# Editing an antibody against elongation factor Ts

The binder, an antibody Fv, covers a patch of helices and loops on elongation factor Ts from Candidatus Giovannonibacteria, where aromatic side chains sit among charged ones.

Target sequence: MADLSKELIQELRAKTGVSVMAIKKALDKTGGDTKKALEFLKDEASIVAAKKSDRETKAGIIQSYIHSGRIGVLVKLRCETDFVAKNEEFQTLAREIAMQIASSEAEDVRSLMNEQYIRNPSLSVSQYLKEAIGKFGENIEIAAFQKLEL

Starting binder: VH: QVQLVQSGAEVKKPGSSVKVSCKASGGTFSDLIISWVRQAPGQGLEWMGGILPRLGITNYAQKFQGRVTITADESTSTAYMELSSLRSEDTAVYYCARLIDYDEGTSSSSPLALDIWGQGTTVTVSS VL: QSALTQPASVSASPGQSITISCTGTSSNIGAYDSVSWYQQHPGKAPKLLIFDVSRRLSGVSHRFSGSKSGNTASLTISGLQAEDEADYYCASSDEDEGGVFGTGTKVTVL

A model of the two together, with the target as the first chain:
């Protein structure tokens, strides 16, 4: 019981990056079913994202990604506070989005948001962003990007 | 409506550690960014770091990196700051404070827009 | 030291106006619109007055106003009153340190 529960918590934390408390709640609500727990966490992230959607995003970072010297991406990822903006996990989020853009044919943010997220094809980019909003508890938006190709 | 109440004064010897608590009431604890700021006697304010309890996301001032650990316990709505390898110059009042976050059109990007403060905890380091 | 520079003290008579400067660099005040100002009376926790350069916290007197130009922020206290006698600190986001406070200014009401 305890060892199996700990193992499941560690697995879900590795996949989602959410708190142990949130994972325990999801497992409790779903009777230990990992797949249903992931769906529960996805739904909770969407609820948090909806609550935060009108909040101003005055902070953020501009992140770059260069692929083989042939593709260059700049992305402006906004959040509410400089505290979150300077955090390594937020900067990793911005890099993941830049890498998605590098592999994408999207020409604007709206098109990008509808794409399947390459690292986790069960999510759209939009849902991936909603999960980040749920994780940080701040509104987050992809404000703009630029892409150059040789 | 958010209130922050800190643990009591501490007297410590050099080389030891201190752990100060900051209990929040009101608001949603997982959404409070809690910063720690200290003030040595007769000196100014110094930001040490902060935490977003939702995921234990922390940022530390470079001066304190490696000596400070900031944690949070969502079940008790309490944040903690632990400072190790204490020296006499660590004698100070230690404050917790939340980053401003109020409903209805007001937000701040500043990590030092701290609107609600704890009462302070005096830590004295003497041999 | 990465502290923002403030004058050590400023004094004026009741009813006068004072301005406290807060000088940083292009890595803090120059790069961010995030300046905060605090009032601290002896033995008490700091009280936030102004955030985001010029936004007054609810309940703070309109006698307090904030601004910045380049790398320097300013707090102006108009109509100086006895209870304004306190220490004042600025603070800003910083590219390298996350956040930095100013050196503090003691305001004396004559």

All structures and binding effects here are computed estimates that experiments would have to confirm. Numbering is sequential along each chain, not by an antibody scheme. Each round edits the parent, the best design so far, and edits carry forward only when a variant becomes the new parent.

## Round 1: heavy-chain Gly50 to Asp and Leu55 to Ala, light-chain Gly98 to Arg

Q: What are these edits likely to do to binding?

A: Likely diminish it, and the complex cannot be placed reliably. Leu55 lay against target Val18, Ser19 and Lys135, while the glycines grazed target Phe83 and Lys86. Charged side chains may not fit where those glycines were.

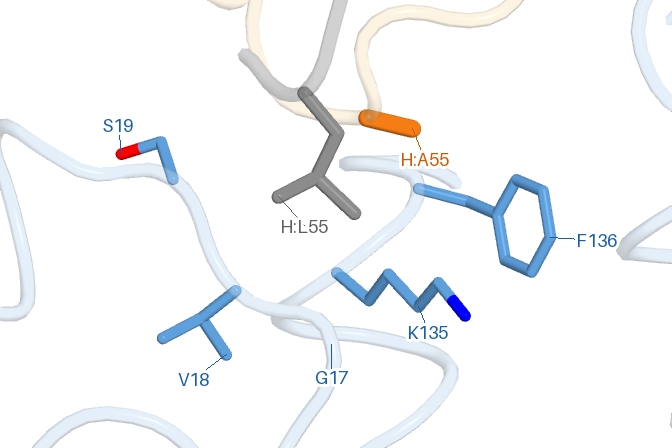
Heavy-chain Leu55 to Ala, overlaid on the parent's pose near target Val18, Ser19 and Lys135, with the old side chain gray, the new orange and the target blue. Here and below, any dashes link polar atoms that lie close in one sampled model; some don't hold up in repeat predictions, and the text doesn't count them.

## Round 2: heavy-chain Leu52 to Trp and Ser109 to Trp

Q: Your verdict: tighter, looser or the same?

A: Much looser, by prediction, with no dependable pose. Leu52 rested on target Phe136. Ser109, in CDR-H3, sat against target Lys58 and Ala59 and hydrogen-bonded backbone to backbone with target Asp82. Tryptophan may crowd either spot.

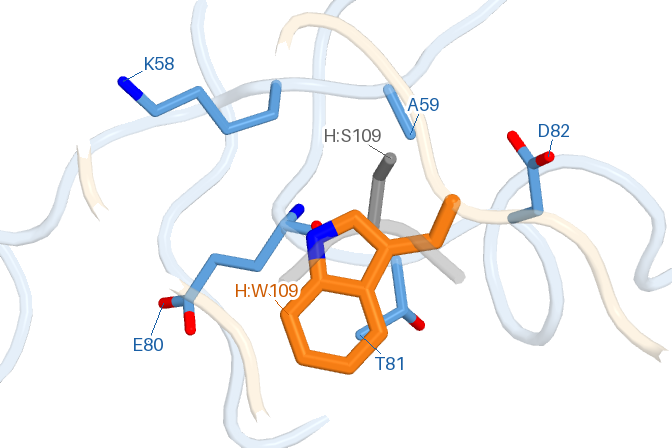
Heavy-chain Ser109 to Trp beside target Lys58, Ala59 and Asp82.

## Round 3: heavy-chain Arg54 to Phe and Ser109 to Phe

Q: Should this count as a gain-of-binding variant?

A: No, it is predicted to lose heavily, and its placement is uncertain. Arg54 lay along target Lys135 and Gly137. A second setback involving a ring at 109 suggests that the close backbone approach leaves little room, though neither round isolates it.

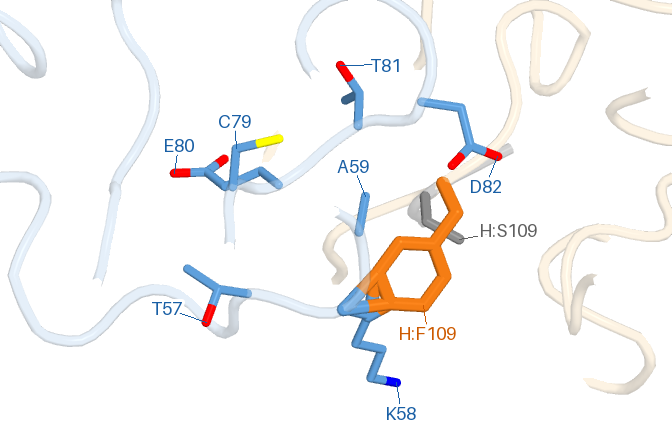
Heavy-chain Ser109 to Phe near target Lys58, Thr81 and Asp82.

## Round 4: heavy-chain Ile33 to Pro, Leu52 to Glu and Leu55 to Phe

Q: Could these edits boost affinity?

A: No, they likely reduce it sharply, leaving no trustworthy pose. Ile33 and Leu52 covered target Phe83 and Phe136, and Leu55 met target Val18. Proline may distort CDR-H1, and glutamate may be repelled by target Glu138.

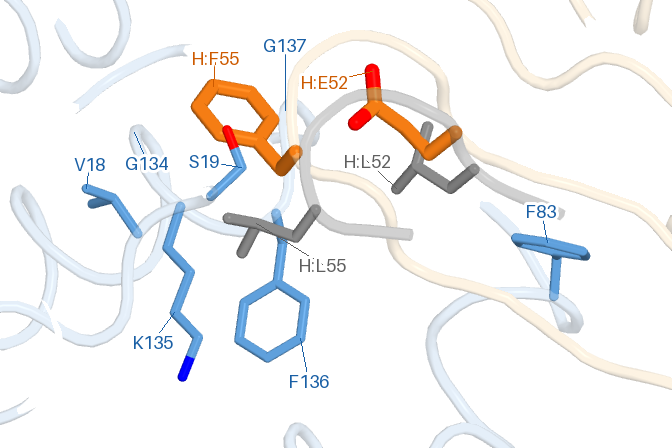
Heavy-chain Leu55 to Phe and Leu52 to Glu around target Val18, Lys135 and Phe136.

## Round 5: heavy-chain Ser108 to Asp, light-chain Ser34 to Leu

Q: What is this pair likely to do?

A: Likely weaken binding, and no clear pose emerges. Ser108 brushed target Glu80 and Thr81, so aspartate may put acid beside acid. Ser34 had no lasting target contact, leaving leucine's role unclear.

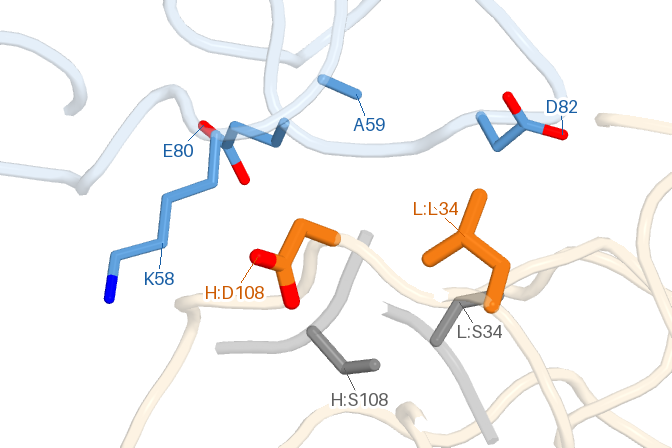
Heavy-chain Ser108 to Asp and light-chain Ser34 to Leu, with target Lys58, Glu80 and Asp82.

## Round 6: heavy-chain Asp31 to Tyr and Ile57 to Asn

Q: Tighter, looser or unchanged?

A: Looser, as modelled. Position 31 stays marginal. Asn57 keeps isoleucine's contact with target Asn87 and hydrogen-bonds to the target Phe83 backbone, but heavy-chain Asn59 loses its own bond there. Both Asn57 and heavy-chain Leu52 come away from target Phe136, so poorer cover of that ring may be the cost.

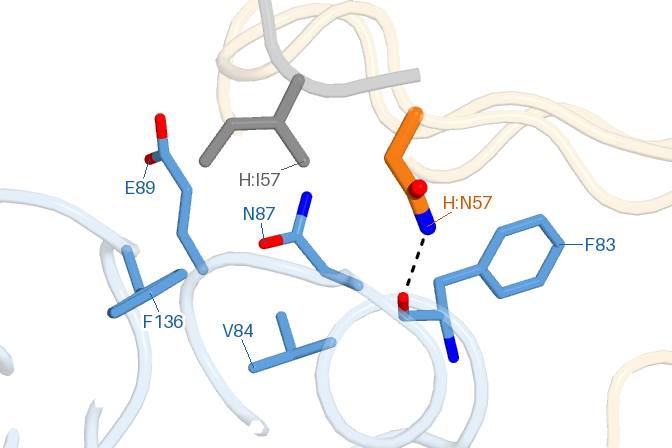
Heavy-chain Ile57 to Asn among target Phe83, Asn87 and Phe136.

## Round 7: heavy-chain Ser109 to Thr, light-chain Ser93 to Thr

Q: Does this variant gain binding?

A: No, the prediction is about neutral. Both threonines keep the serines' contacts, while Thr109 adds a hydrogen bond to target Asp82 and Thr93 adds packing there. Salt bridges to target Arg55 and Lys58 disappear, as does a bond to target Lys86, perhaps cancelling the benefit.

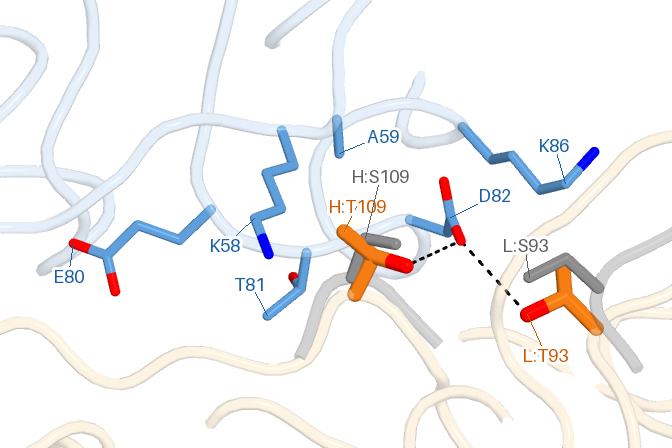
Heavy-chain Ser109 to Thr and light-chain Ser93 to Thr around target Asp82.

## Round 8: heavy-chain Leu52 to Lys and Thr58 to Lys, light-chain Arg55 to Glu

Q: Might this trio raise affinity?

A: No, it likely stays level. Lys52 trades packing on target Phe136 for backbone hydrogen bonds to target Phe136 and Gly137 and a salt bridge with target Glu138. The backbone at heavy-chain 58 now bonds to target Asn87, and light-chain Glu55 ends a like-charge encounter with target Lys58. These favorable-looking contacts leave the flat result unexplained.

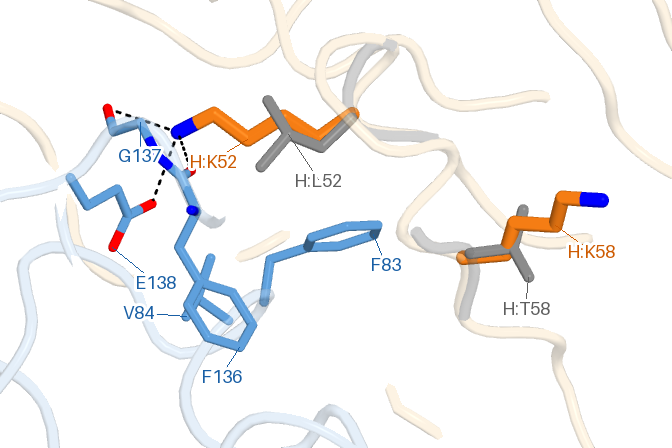
Heavy-chain Leu52 to Lys and Thr58 to Lys, with target Phe83, Phe136 and Glu138.

## Round 9: heavy-chain Ile51 to Ala, light-chain Asp96 to Glu

Q: How is binding likely to respond?

A: It likely falls, and the pose becomes uncertain. Ile51 only skimmed target Phe83, and Asp96 target Lys86, so contacts explain little. Isoleucine may support CDR-H2 from within.

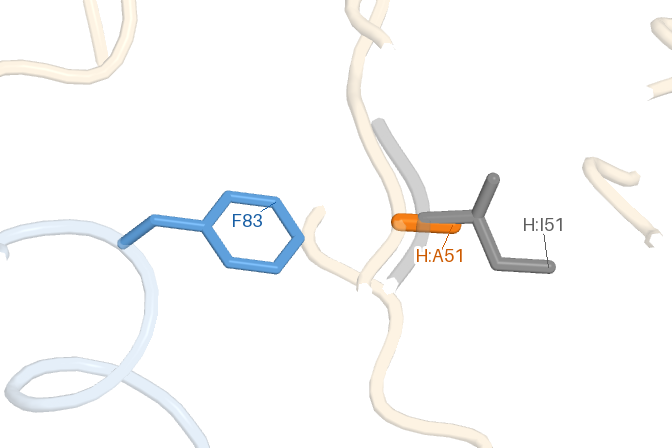
Heavy-chain Ile51 to Ala, overlaid on the parent's pose beside target Phe83.

## Round 10: heavy-chain Thr58 to Val, Ser107 to Leu and Pro111 to Leu

Q: What's the verdict here?

A: About the same predicted binding. Leu107 settles against target Glu56, Val58 bonds through its backbone to target Asn87, and Leu111 stays peripheral. Losing the salt bridge from heavy-chain Asp101 to target Arg55 may offset these additions.

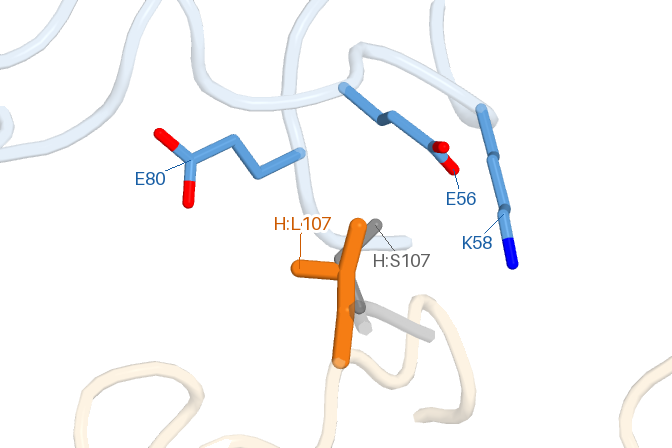
Heavy-chain Ser107 to Leu near target Glu56, Lys58 and Glu80.

## Round 11: light-chain Asp52 to Leu and Asp94 to Ser

Q: Is this a gain-of-binding variant?

A: No, a large loss is predicted, without a reliable pose. Asp52 formed a salt bridge with target Lys58, and Asp94's backbone bonded to target Lys86. Removing both acids plausibly weakens attraction to these lysines.

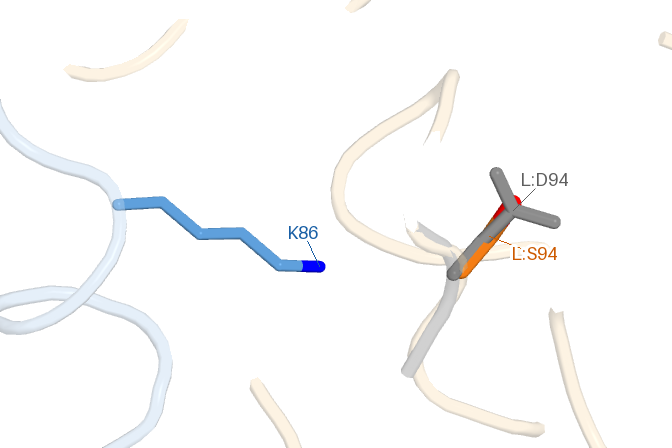
Light-chain Asp94 to Ser beside target Lys86.

## Round 12: heavy-chain Leu52 to Lys and Thr106 to Val

Q: Could this pair strengthen binding?

A: Yes, likely by a lot, and it becomes the new parent. Lys52 again replaces nonpolar packing with a bond to the target Phe136 backbone and a salt bridge to target Glu138. Heavy-chain Ile33, Arg54 and Ile57 gain packing on target Thr81, Phe136 and Phe83, respectively.

Position 106 stays clear of the target, making lysine the tempting explanation. Yet round 8 included it without a gain, so its companions seem to matter.

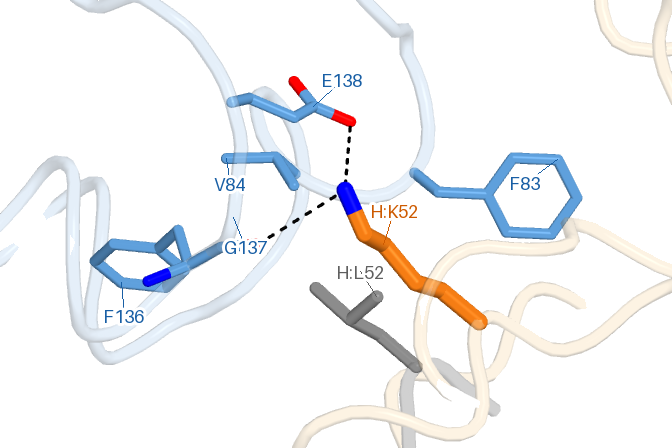
Heavy-chain Leu52 to Lys with target Phe136, Gly137 and Glu138.

## Round 13: heavy-chain Ile57 to Pro, light-chain Asp52 to Tyr

Q: What should we expect of binding?

A: A steep predicted drop. Ile57 bridged target Phe83, Asn87 and Phe136, whereas proline merely grazes Phe83. Tyr52 leans on target Lys58 but cannot replace the salt bridge. Either loss could matter.

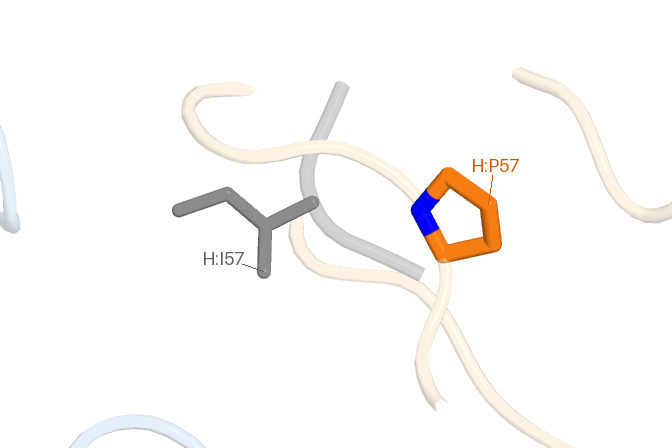
Heavy-chain Ile57 to Pro, with the parent overlaid on the new pose and no target residue near enough to draw.

## Round 14: heavy-chain Arg54 to Ile and Gly105 to Pro

Q: Tighter, looser or the same as the parent?

A: Predicted looser. Ile54 keeps contact with target Phe136 but loses target Gly137, and Pro105 preserves the backbone bond to target Glu56. Such small shifts explain little, though lost polarity at 54 or a stiffer CDR-H3 could contribute.

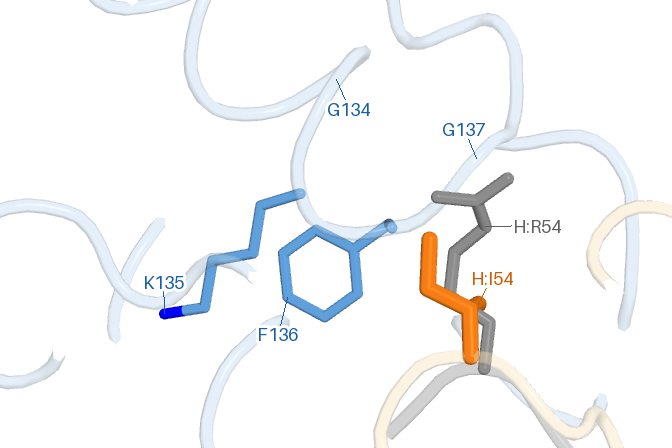
Heavy-chain Arg54 to Ile along target Lys135, Phe136 and Gly137.

## Round 15: heavy-chain Leu55 to Gly, Gly56 to Asn and Pro111 to Ile

Q: Should we call this a gain in binding?

A: Yes, a predicted gain, and this becomes the parent. Gly55 gives up packing on target Lys135 and Phe136, position 56 remains out of contact, and Ile111 lies on target Phe83 as proline did. Heavy-chain Lys52 takes over from Arg54 against target Phe136 and Gly137, and the heavy-chain Thr58 backbone bonds to target Asn87. CDR-H2 may be seating better, though no single edit can take the credit.

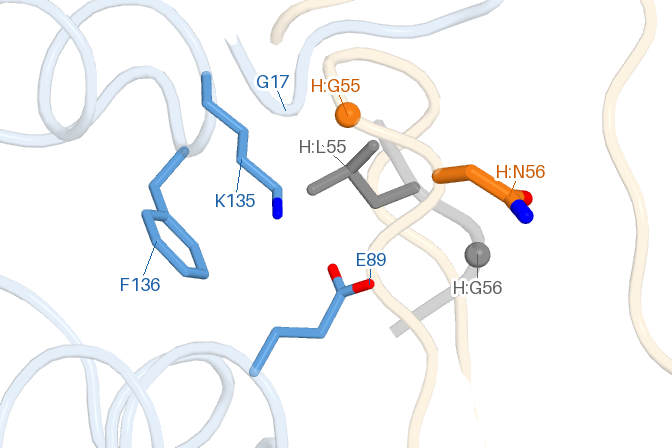
Heavy-chain Leu55 to Gly and Gly56 to Asn near target Glu89, Lys135 and Phe136.

## Round 16: heavy-chain Ile57 to Leu, light-chain Glu95 to Asp

Q: Could these edits improve affinity?

A: Yes, they likely do, and both are kept. Leu57 retains packing on target Asn87 and Phe136, and Asp95 retains the backbone bond to target Lys86. Heavy-chain Arg54 gains a hydrogen bond to the target Gly134 backbone, while heavy-chain Lys52 loses packing on target Phe136. A subtle improvement in fit is plausible.

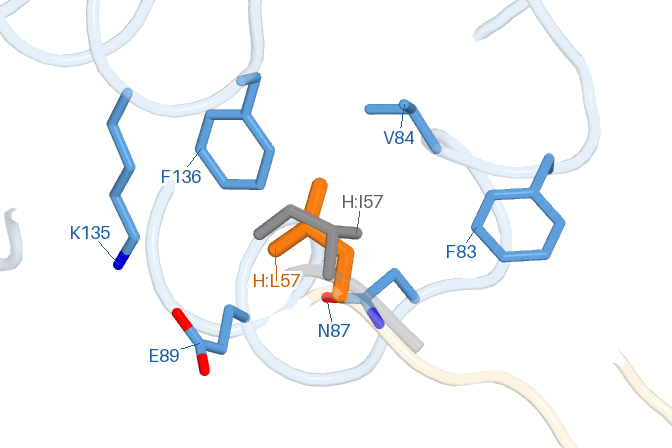
Heavy-chain Ile57 to Leu among target Phe83, Asn87 and Phe136.

## The resulting design

The round 16 variant is the overall best, with a confidently modelled interface and far better predicted binding than the start. It carries heavy-chain Lys52, Gly55, Asn56, Leu57, Val106 and Ile111, plus light-chain Asp95.

Final binder: VH: QVQLVQSGAEVKKPGSSVKVSCKASGGTFSDLIISWVRQAPGQGLEWMGGIKPRGNLTNYAQKFQGRVTITADESTSTAYMELSSLRSEDTAVYYCARLIDYDEGVSSSSILALDIWGQGTTVTVSS VL: QSALTQPASVSASPGQSITISCTGTSSNIGAYDSVSWYQQHPGKAPKLLIFDVSRRLSGVSHRFSGSKSGNTASLTISGLQAEDEADYYCASSDDDEGGVFGTGTKVTVL

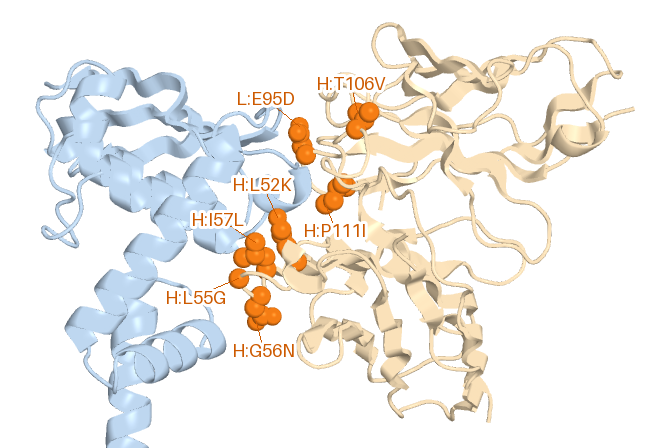
The whole final complex, target pale blue and binder pale orange, with side chains that differ from the start as orange spheres.

## What this target wants

The predictions favor aliphatic cover for the target's aromatic rings: heavy-chain Ile33 and Ile111 on Phe83, and heavy-chain Leu57 on Phe136. They favor long, basic side chains at heavy-chain 52 and 54, reaching the backbone of target residues 134 to 137 and, from Lys52, target Glu138. Heavy-chain Asn59 supplies hydrogen bonds to target Phe83 and Asn87.

Around target Asp82, small hydroxyl side chains suit heavy-chain 109 and light-chain 93. Acidic residues suit the basic rim, with heavy-chain Asp103 pairing with target Arg55, and light-chain Asp94 and Asp95 holding target Lys86 through their backbones.

The predictions disfavor variants with rings at heavy-chain 109, proline at heavy-chain 33 or 57, nonpolar replacements at heavy-chain 54, or no acid at light-chain 52. Each was tested only alongside other edits, so these remain inferences.